Antibody mutations against Tail protein X

A glutamate on a helix of Tail protein X, from Pseudomonadota, lay where the first and third heavy-chain loops of the starting antibody Fv met their target. An aspartate and a serine sat about a turn away on one side, and a tyrosine and a valine on the other.

Target sequence: MTKRDPINYRVRNGERLDQIIYRHYDIKSDELSDILEFIYVSNPHLAAIKQPFKTPLTIFLPSLPELVKSQGVNLWD

Starting design: VH: QVQLVQSGSEVKKPGASVTVSCKASGYNFLNSLMHWVRQAPGQGLEWIGWIAPGYGAANYGQKFEDRVSMTRETSISTAYMELRSLRSDDTAVYYCLTRVFTRGKSFYYWGQGTLVTVSS VL: DIQMTQSPSTLSASVGDRVTITCRASQTVHYSLAWYQQKPGKAPNILIYKASKLANGVPARFSGGGSGTEFTLTISGLQPDDFATYYCQQYLFMPLTFGQGTKVEIK

The two are predicted to dock like this:
Amino acid sequence: MTKRDPINYRVRNGERLDQIIYRHYDIKSDELSDILEFIYVSNPHLAAIKQPFKTPLTIFLPSLPELVKSQGVNLWD
Amino acid sequence: QVQLVQSGSEVKKPGASVTVSCKASGYNFLNSLMHWVRQAPGQGLEWIGWIAPGYGAANYGQKFEDRVSMTRETSISTAYMELRSLRSDDTAVYYCLTRVFTRGKSFYYWGQGTLVTVSS
Amino acid sequence: DIQMTQSPSTLSASVGDRVTITCRASQTVHYSLAWYQQKPGKAPNILIYKASKLANGVPARFSGGGSGTEFTLTISGLQPDDFATYYCQQYLFMPLTFGQGTKVEIK
């Protein structure tokens, strides 16, 4: 997994969460749903927001190691 | 080991409400979304909604939005789904399911199912 | 919502046959596709996740393929225990959506 510094990302009109995550984390496409789960857990306000997104909207994108640790994912296996 | 244990079957009359519980063990309840799905007799699988247990925020399918409530009690790692204003076509087996990440694997674990029968 | 279309709806086969079930998504779900086996009165059992990875304890005669919008489940050397209904499921987008099911029956 590629590390990235945490950011608060200001969404562009018409984006979907999967596009944002795929671009930001530079991950393999088979890891996408794993990261999306953590993003929903980290951003409770997204529960009620339809996609594609409309502005204004800010999404917290944590670092992959921090996101992974907080969700209990076991990376040493 | 990951386990989701659901409450027992229910028989209800039209217009009543039902609450199905789902007790989780073997993983951190707060770290995964809990989904609810149902299956009418002889039919396919239909998604109802999900709850994020840590914050209690929920998202419901449009079909269920005005009749369903999802809640949880974190101290006992238990999720609840209430369906109100029951109709006969709500007769189905209701499942809870969650995706748990262990040893680089991430697939859904399912509760055993709860049969809800709605009949006059 | 992502529509998942399975084919065929029903498949008649004999023990030992090689069978293939297809699943098409209405837009790309990348690799976020699971296959389940379900027998009457039971919860669905996971077979395949991430399009091609076998879940714990699943026999090697089951295999998954594809990505994006087109996926397959293949059973090589059908066994008596394999006569069941099979569902594909995408889990990239909410709501989670399932194929309509494929019933595999004894010929």

All structures and outcomes here were computed, not measured. Binder residues carry H: or L: for the heavy or light chain, numbered sequentially along each, and target residues have no prefix.

The first step was H:N59Q in CDR-H2, and the predicted strength of binding persisted. Glutamine still rested against Ala47 but lost asparagine's hydrogen bond to its backbone, suggesting that this bond mattered little. The starting design was retained.

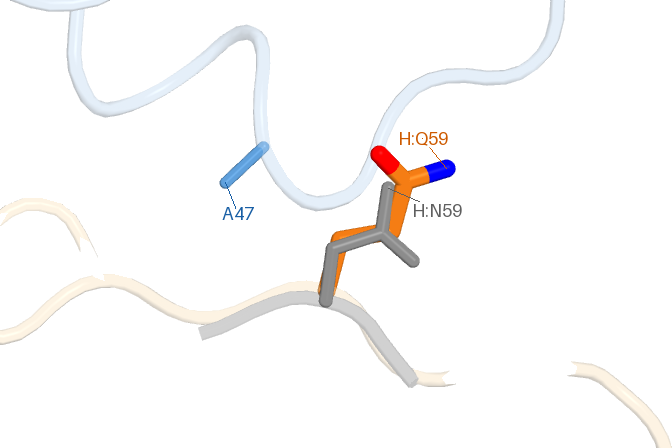
H:N59Q beside Ala47, with the old side chain gray, the new one orange and target residues blue. These views use one predicted model apiece and draw its polar contacts as dashes; the discussion ignores those that don't recur across predictions.

Carrying H:N31Q and H:R99L, the binder was predicted to be weaker than the best design so far. In CDR-H1, H:Asn31 had hydrogen-bonded to the backbone of Ser70 and Gln71, whereas glutamine only grazed Val41. In CDR-H3, leucine lay against Glu37 but could not replace arginine's salt bridges to Asp34 and Glu37. Either loss could have been responsible, and both mutations were dropped.

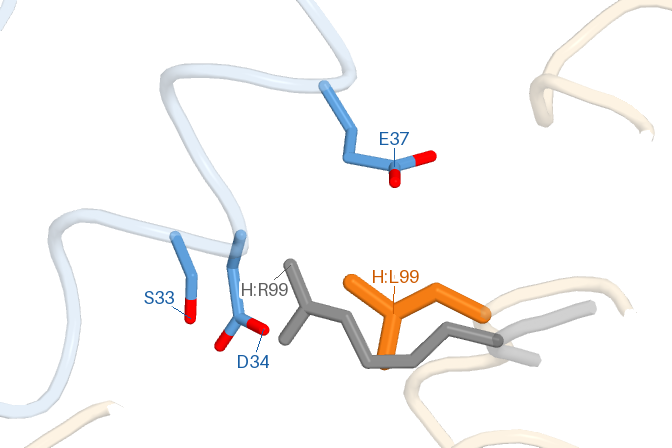
H:R99L with Ser33, Asp34 and Glu37.

H:N31D with L:S32T was computed to be unfavorable and was discarded. Aspartate gave up the Ser70 and Gln71 bonds and brought negative charge near Glu37. In CDR-L1, threonine touched Ser33 without serine's hydrogen bond, and the binder shifted on the target.

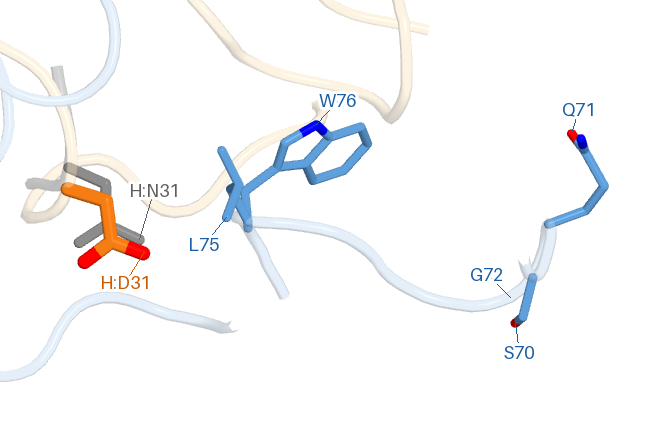
H:N31D with Ser70, Gln71 and nearby target residues.

For the H:S32Y variant, predicted binding grew stronger, making it the best design so far. The CDR-H1 serine had brushed Glu37, and tyrosine reached Val41 and Val73 just as lightly. These contacts did not explain the gain.

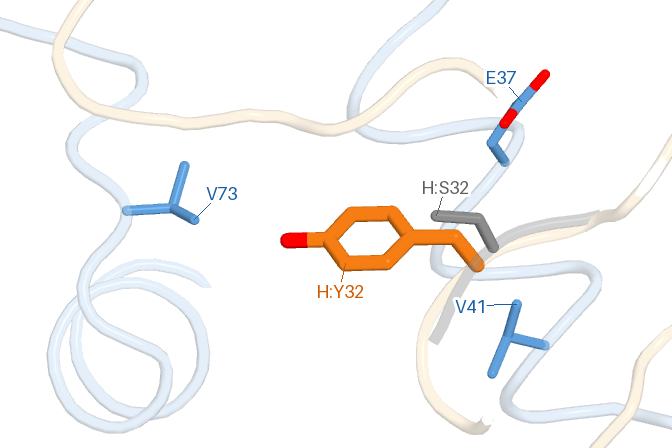
H:S32Y with Glu37, Val41 and Val73.

With H:Y32D and L:H30S, the binder was probably weaker, and neither was kept. Aspartate no longer reached Val73, while serine barely met Ser29 where the CDR-L1 histidine had covered Ser29 and Leu32. The binder moved, and a new salt bridge from H:Lys105 to Asp77 apparently could not compensate.

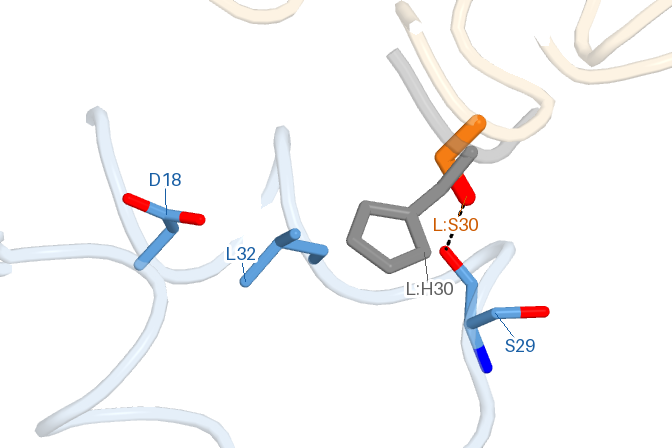
L:H30S with Asp18, Ser29 and Leu32.

H:L33H with H:R99Y proved highly unfavorable in the prediction and was rejected. H:Leu33 in CDR-H1 had nestled against Glu37, Tyr40 and Val41, and H:Arg99 had paired with Asp34 and Glu37. No reliable placement emerged for the variant, so crowding by the rings and loss of charge remained only possible causes.

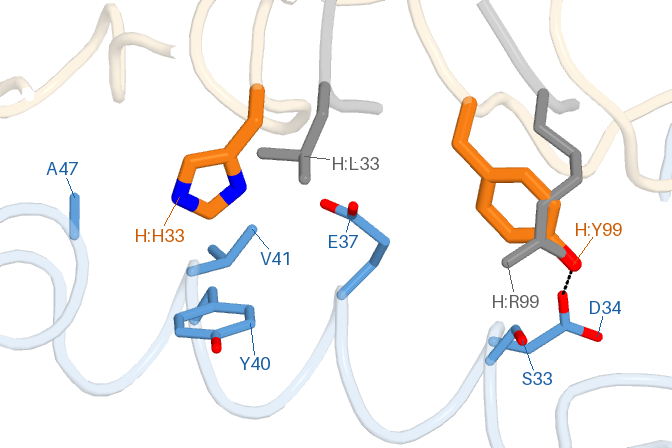
H:R99Y and H:L33H with Asp34, Glu37, Tyr40 and Val41.

For H:R99K with L:H30L, modelled binding strengthened, and both entered the best design so far. Lysine kept the Asp34 salt bridge but released Ser33 and Glu37, and leucine kept only the Ser29 contact. Elsewhere, H:Phe101 gained Gln71 and L:Met94 gained Glu37, while L:Lys50 lost its bonds to Asp30 and Asp34. Neither mutation could be credited alone.

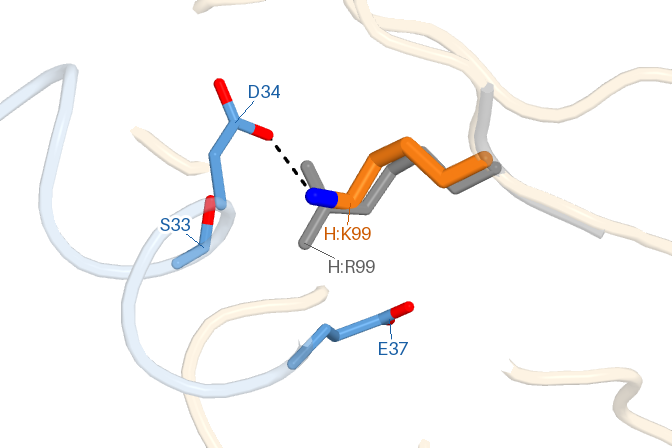
H:R99K with Ser33, Asp34 and Glu37.

Carrying H:L30Q and H:A52G, the binder was expected to be far weaker, so both were set aside. H:Leu30 in CDR-H1 had skimmed Val41, and H:Ala52 in CDR-H2 had skimmed Tyr40 and Val41. Neither replacement held a steady contact, and H:Tyr55 left Pro44. Glycine may have loosened CDR-H2, though the pairing obscured the cause.

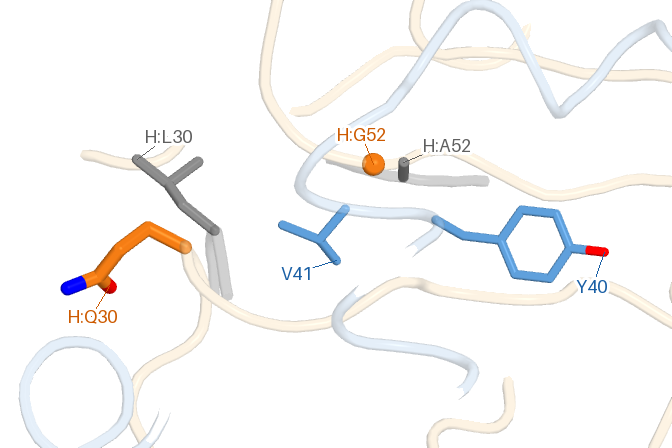
H:A52G and H:L30Q with Tyr40 and Val41.

H:T102S had essentially no predicted effect and was not adopted. Removing this CDR-H3 methyl group reduced packing on Val73 to a light touch, so that contact seemed dispensable.

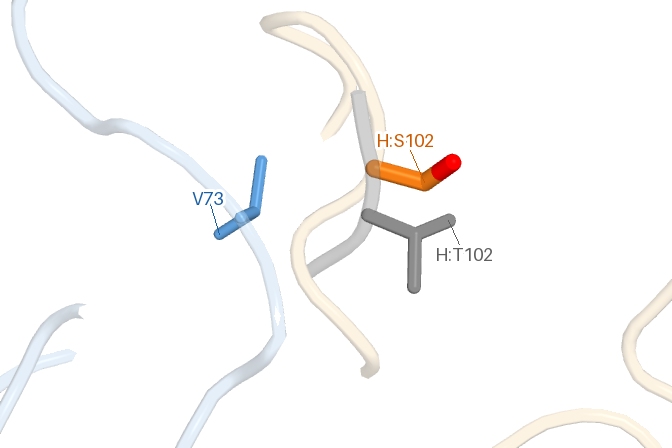
H:T102S beside Val73.

For the H:Y55K and H:K99R variant, predicted binding weakened, and the pair was dropped. Arginine regained Ser33 and Glu37, but lysine found no stable partner where the CDR-H2 tyrosine had rested on Pro44. Aromatic rings suit proline's nonpolar face, so that loss was plausibly costly, although arginine may have contributed.

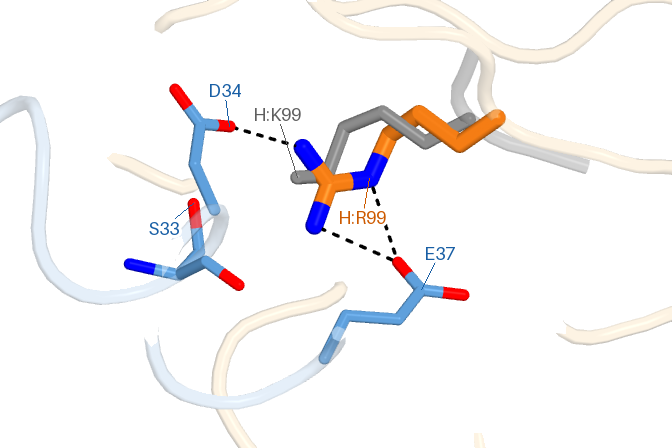
H:K99R with Ser33, Asp34 and Glu37.

With H:W50F and L:Y91Q, the binder was likely weaker, and neither was retained. The smaller CDR-H2 ring still met Tyr40 and Ala47, but glutamine in CDR-L3 scarcely reached Ser33, which tyrosine had covered. The binder shifted and H:Tyr108 lost a hydrogen bond to Glu37, suggesting that one or both large rings helped seat it.

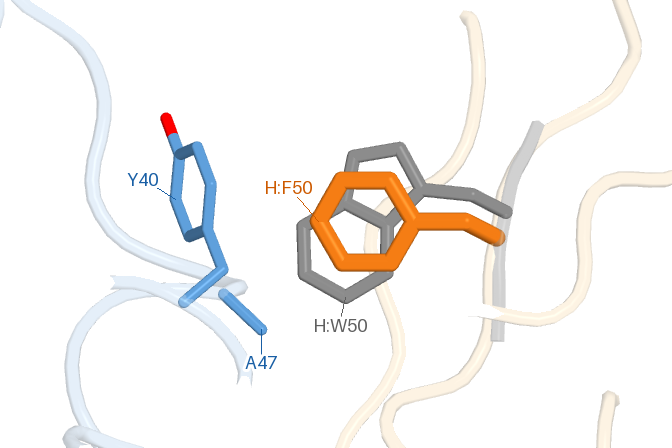
H:W50F with Tyr40 and Ala47.

H:A52Y was computed to be strongly unfavorable and was rejected. Alanine had sat at the edge of Tyr40 and Val41, and with tyrosine the complex could not be modelled with confidence. The ring was probably too large for that space.

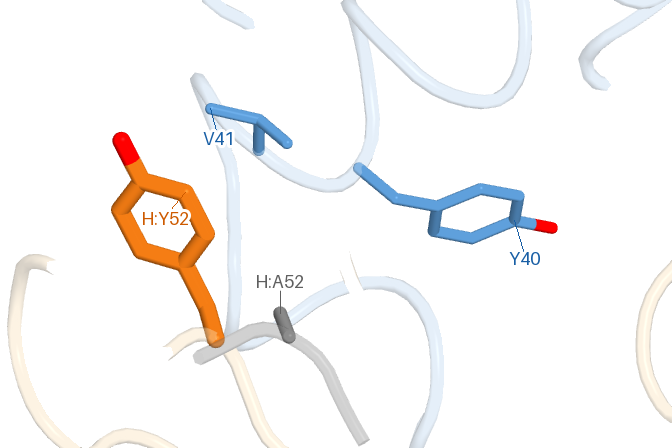
H:A52Y with Tyr40 and Val41.

For H:Y32F, the expected strength of binding shrank, so tyrosine stayed. In the best design so far, H:Tyr32 had come to hydrogen-bond to the Gln71 backbone. Phenylalanine lay against Leu67 and Gln71 without that bond, and the binder shifted. This lone change implicated the hydroxyl, consistent with tyrosine's earlier advantage over serine, whose reach is shorter.

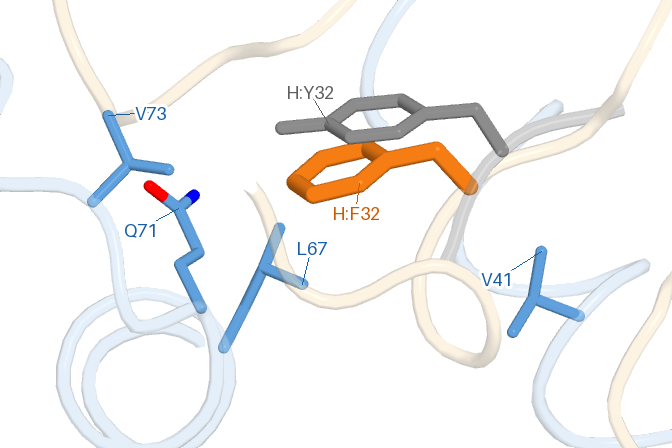
H:Y32F with Val41, Leu67, Gln71 and Val73.

Carrying H:L33F and L:K50Y, the binder was predicted to be much weaker, and both were discarded. Leucine had fitted against Glu37, Tyr40 and Val41, and the CDR-L2 lysine against Asp30. The variant found no trustworthy position, perhaps through added bulk or lost charge beside an acidic surface.

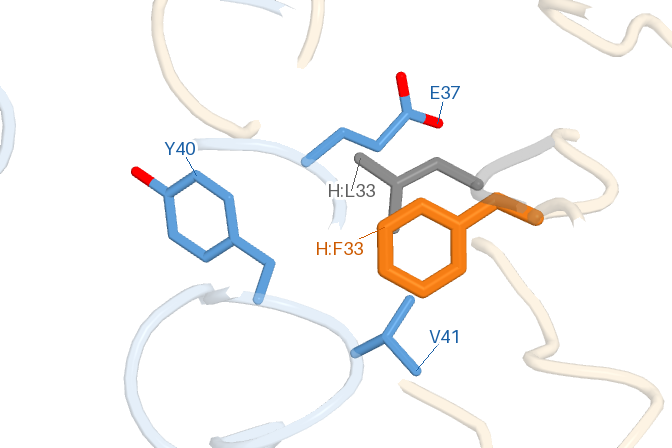
H:L33F with Glu37, Tyr40 and Val41.

H:L30F with H:F101L made little difference to predicted binding and was not carried forward. H:Phe30 grazed Val41 as leucine had. In CDR-H3, H:Leu101 kept Asp34 but shed Gln71, Val73 and Leu75, while L:Lys50 regained its Asp34 salt bridge. The shed contacts were either minor or offset.

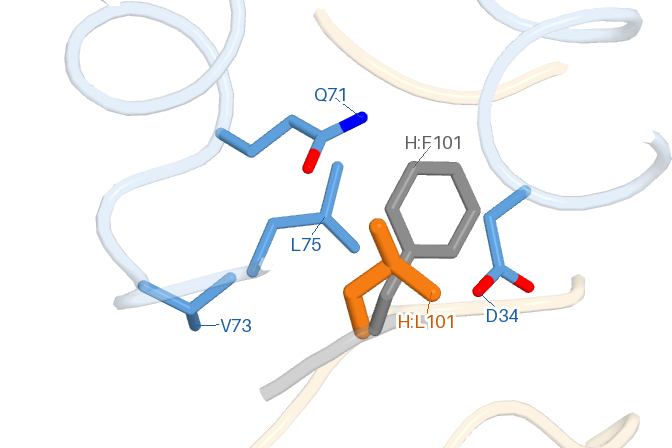
H:F101L with Asp34, Gln71, Val73 and Leu75.

For H:L33F with L:L30Y, computed binding fell sharply, and the pair was rejected. The leucines had contacted the Glu37, Tyr40 and Val41 patch and Ser29, respectively, and no dependable complex emerged without them. Every ring tried in place of H:Leu33 had given this result, suggesting a tight fit, though none was tested alone.

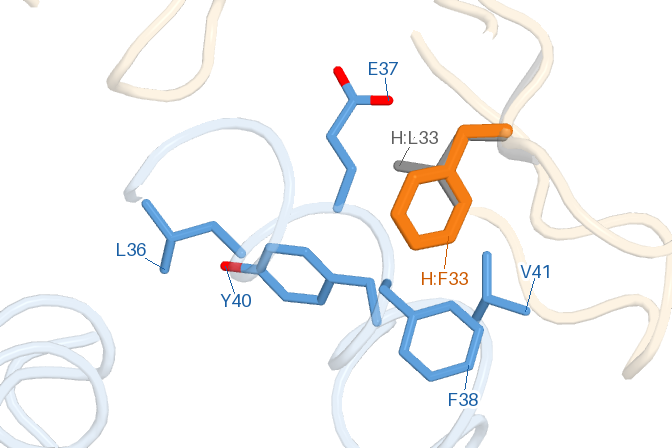
H:L33F, laid onto the earlier design's pose, with Glu37, Tyr40 and Val41.

Carrying H:A52N and L:F93Y, the binder was predicted to be stronger, and both were kept. Where alanine had barely reached, asparagine packed on Val41 and hydrogen-bonded to the backbone of Tyr40 and Val41. In CDR-L3, tyrosine preserved phenylalanine's contact with Asp18, added a hydrogen bond to it and reached Leu36. Both plausibly supplied partners for target oxygens, but their shares were not separated.

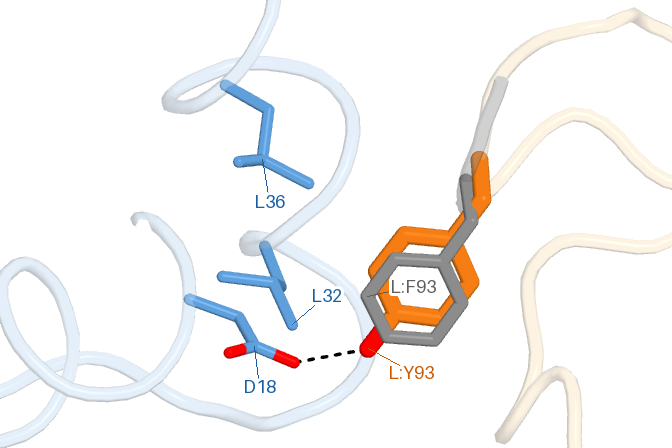
L:F93Y with Asp18, Leu32 and Leu36.

That design was the best overall, with a confidently modelled interface and far stronger predicted binding than the start. It carried H:S32Y, H:A52N, H:R99K, L:H30L and L:F93Y.

Final design: VH: QVQLVQSGSEVKKPGASVTVSCKASGYNFLNYLMHWVRQAPGQGLEWIGWINPGYGAANYGQKFEDRVSMTRETSISTAYMELRSLRSDDTAVYYCLTKVFTRGKSFYYWGQGTLVTVSS VL: DIQMTQSPSTLSASVGDRVTITCRASQTVLYSLAWYQQKPGKAPNILIYKASKLANGVPARFSGGGSGTEFTLTISGLQPDDFATYYCQQYLYMPLTFGQGTKVEIK

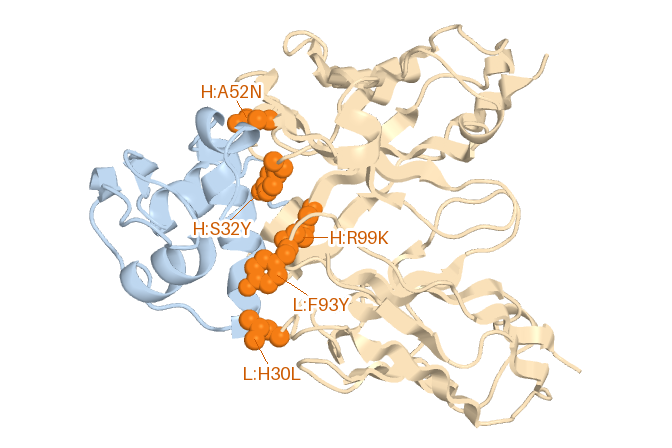
The final complex, with the target pale blue, the binder pale orange and side chains that differ from the start as orange spheres.

Against this target, the predictions favored positive and polar groups along the acidic helix: H:Lys99 and H:Ser106 at Asp34, H:His35 and H:Tyr108 at Glu37, and L:Ser32 at Ser33, with L:Tyr91 covering it. The neighboring nonpolar surface suited H:Leu33 at Tyr40 and Val41, H:Trp50 at Tyr40 and Ala47, and H:Tyr55 at Pro44. Well-sized hydrogen-bond donors were favored at H:Asn52, facing the target backbone, and L:Tyr93, facing Asp18. H:Tyr32 was preferred over phenylalanine and serine, although its Gln71 bond was not among the final contacts.

The predictions argued against rings replacing H:Leu33, tyrosine or glycine replacing H:Asn52, uncharged residues replacing H:Lys99, and aspartate replacing H:Asn31 or H:Tyr32. Of these warnings, only the one against H:Tyr52 rested on an isolated mutation. H:Asn59, H:Phe101 and H:Thr102 appeared to tolerate modest changes.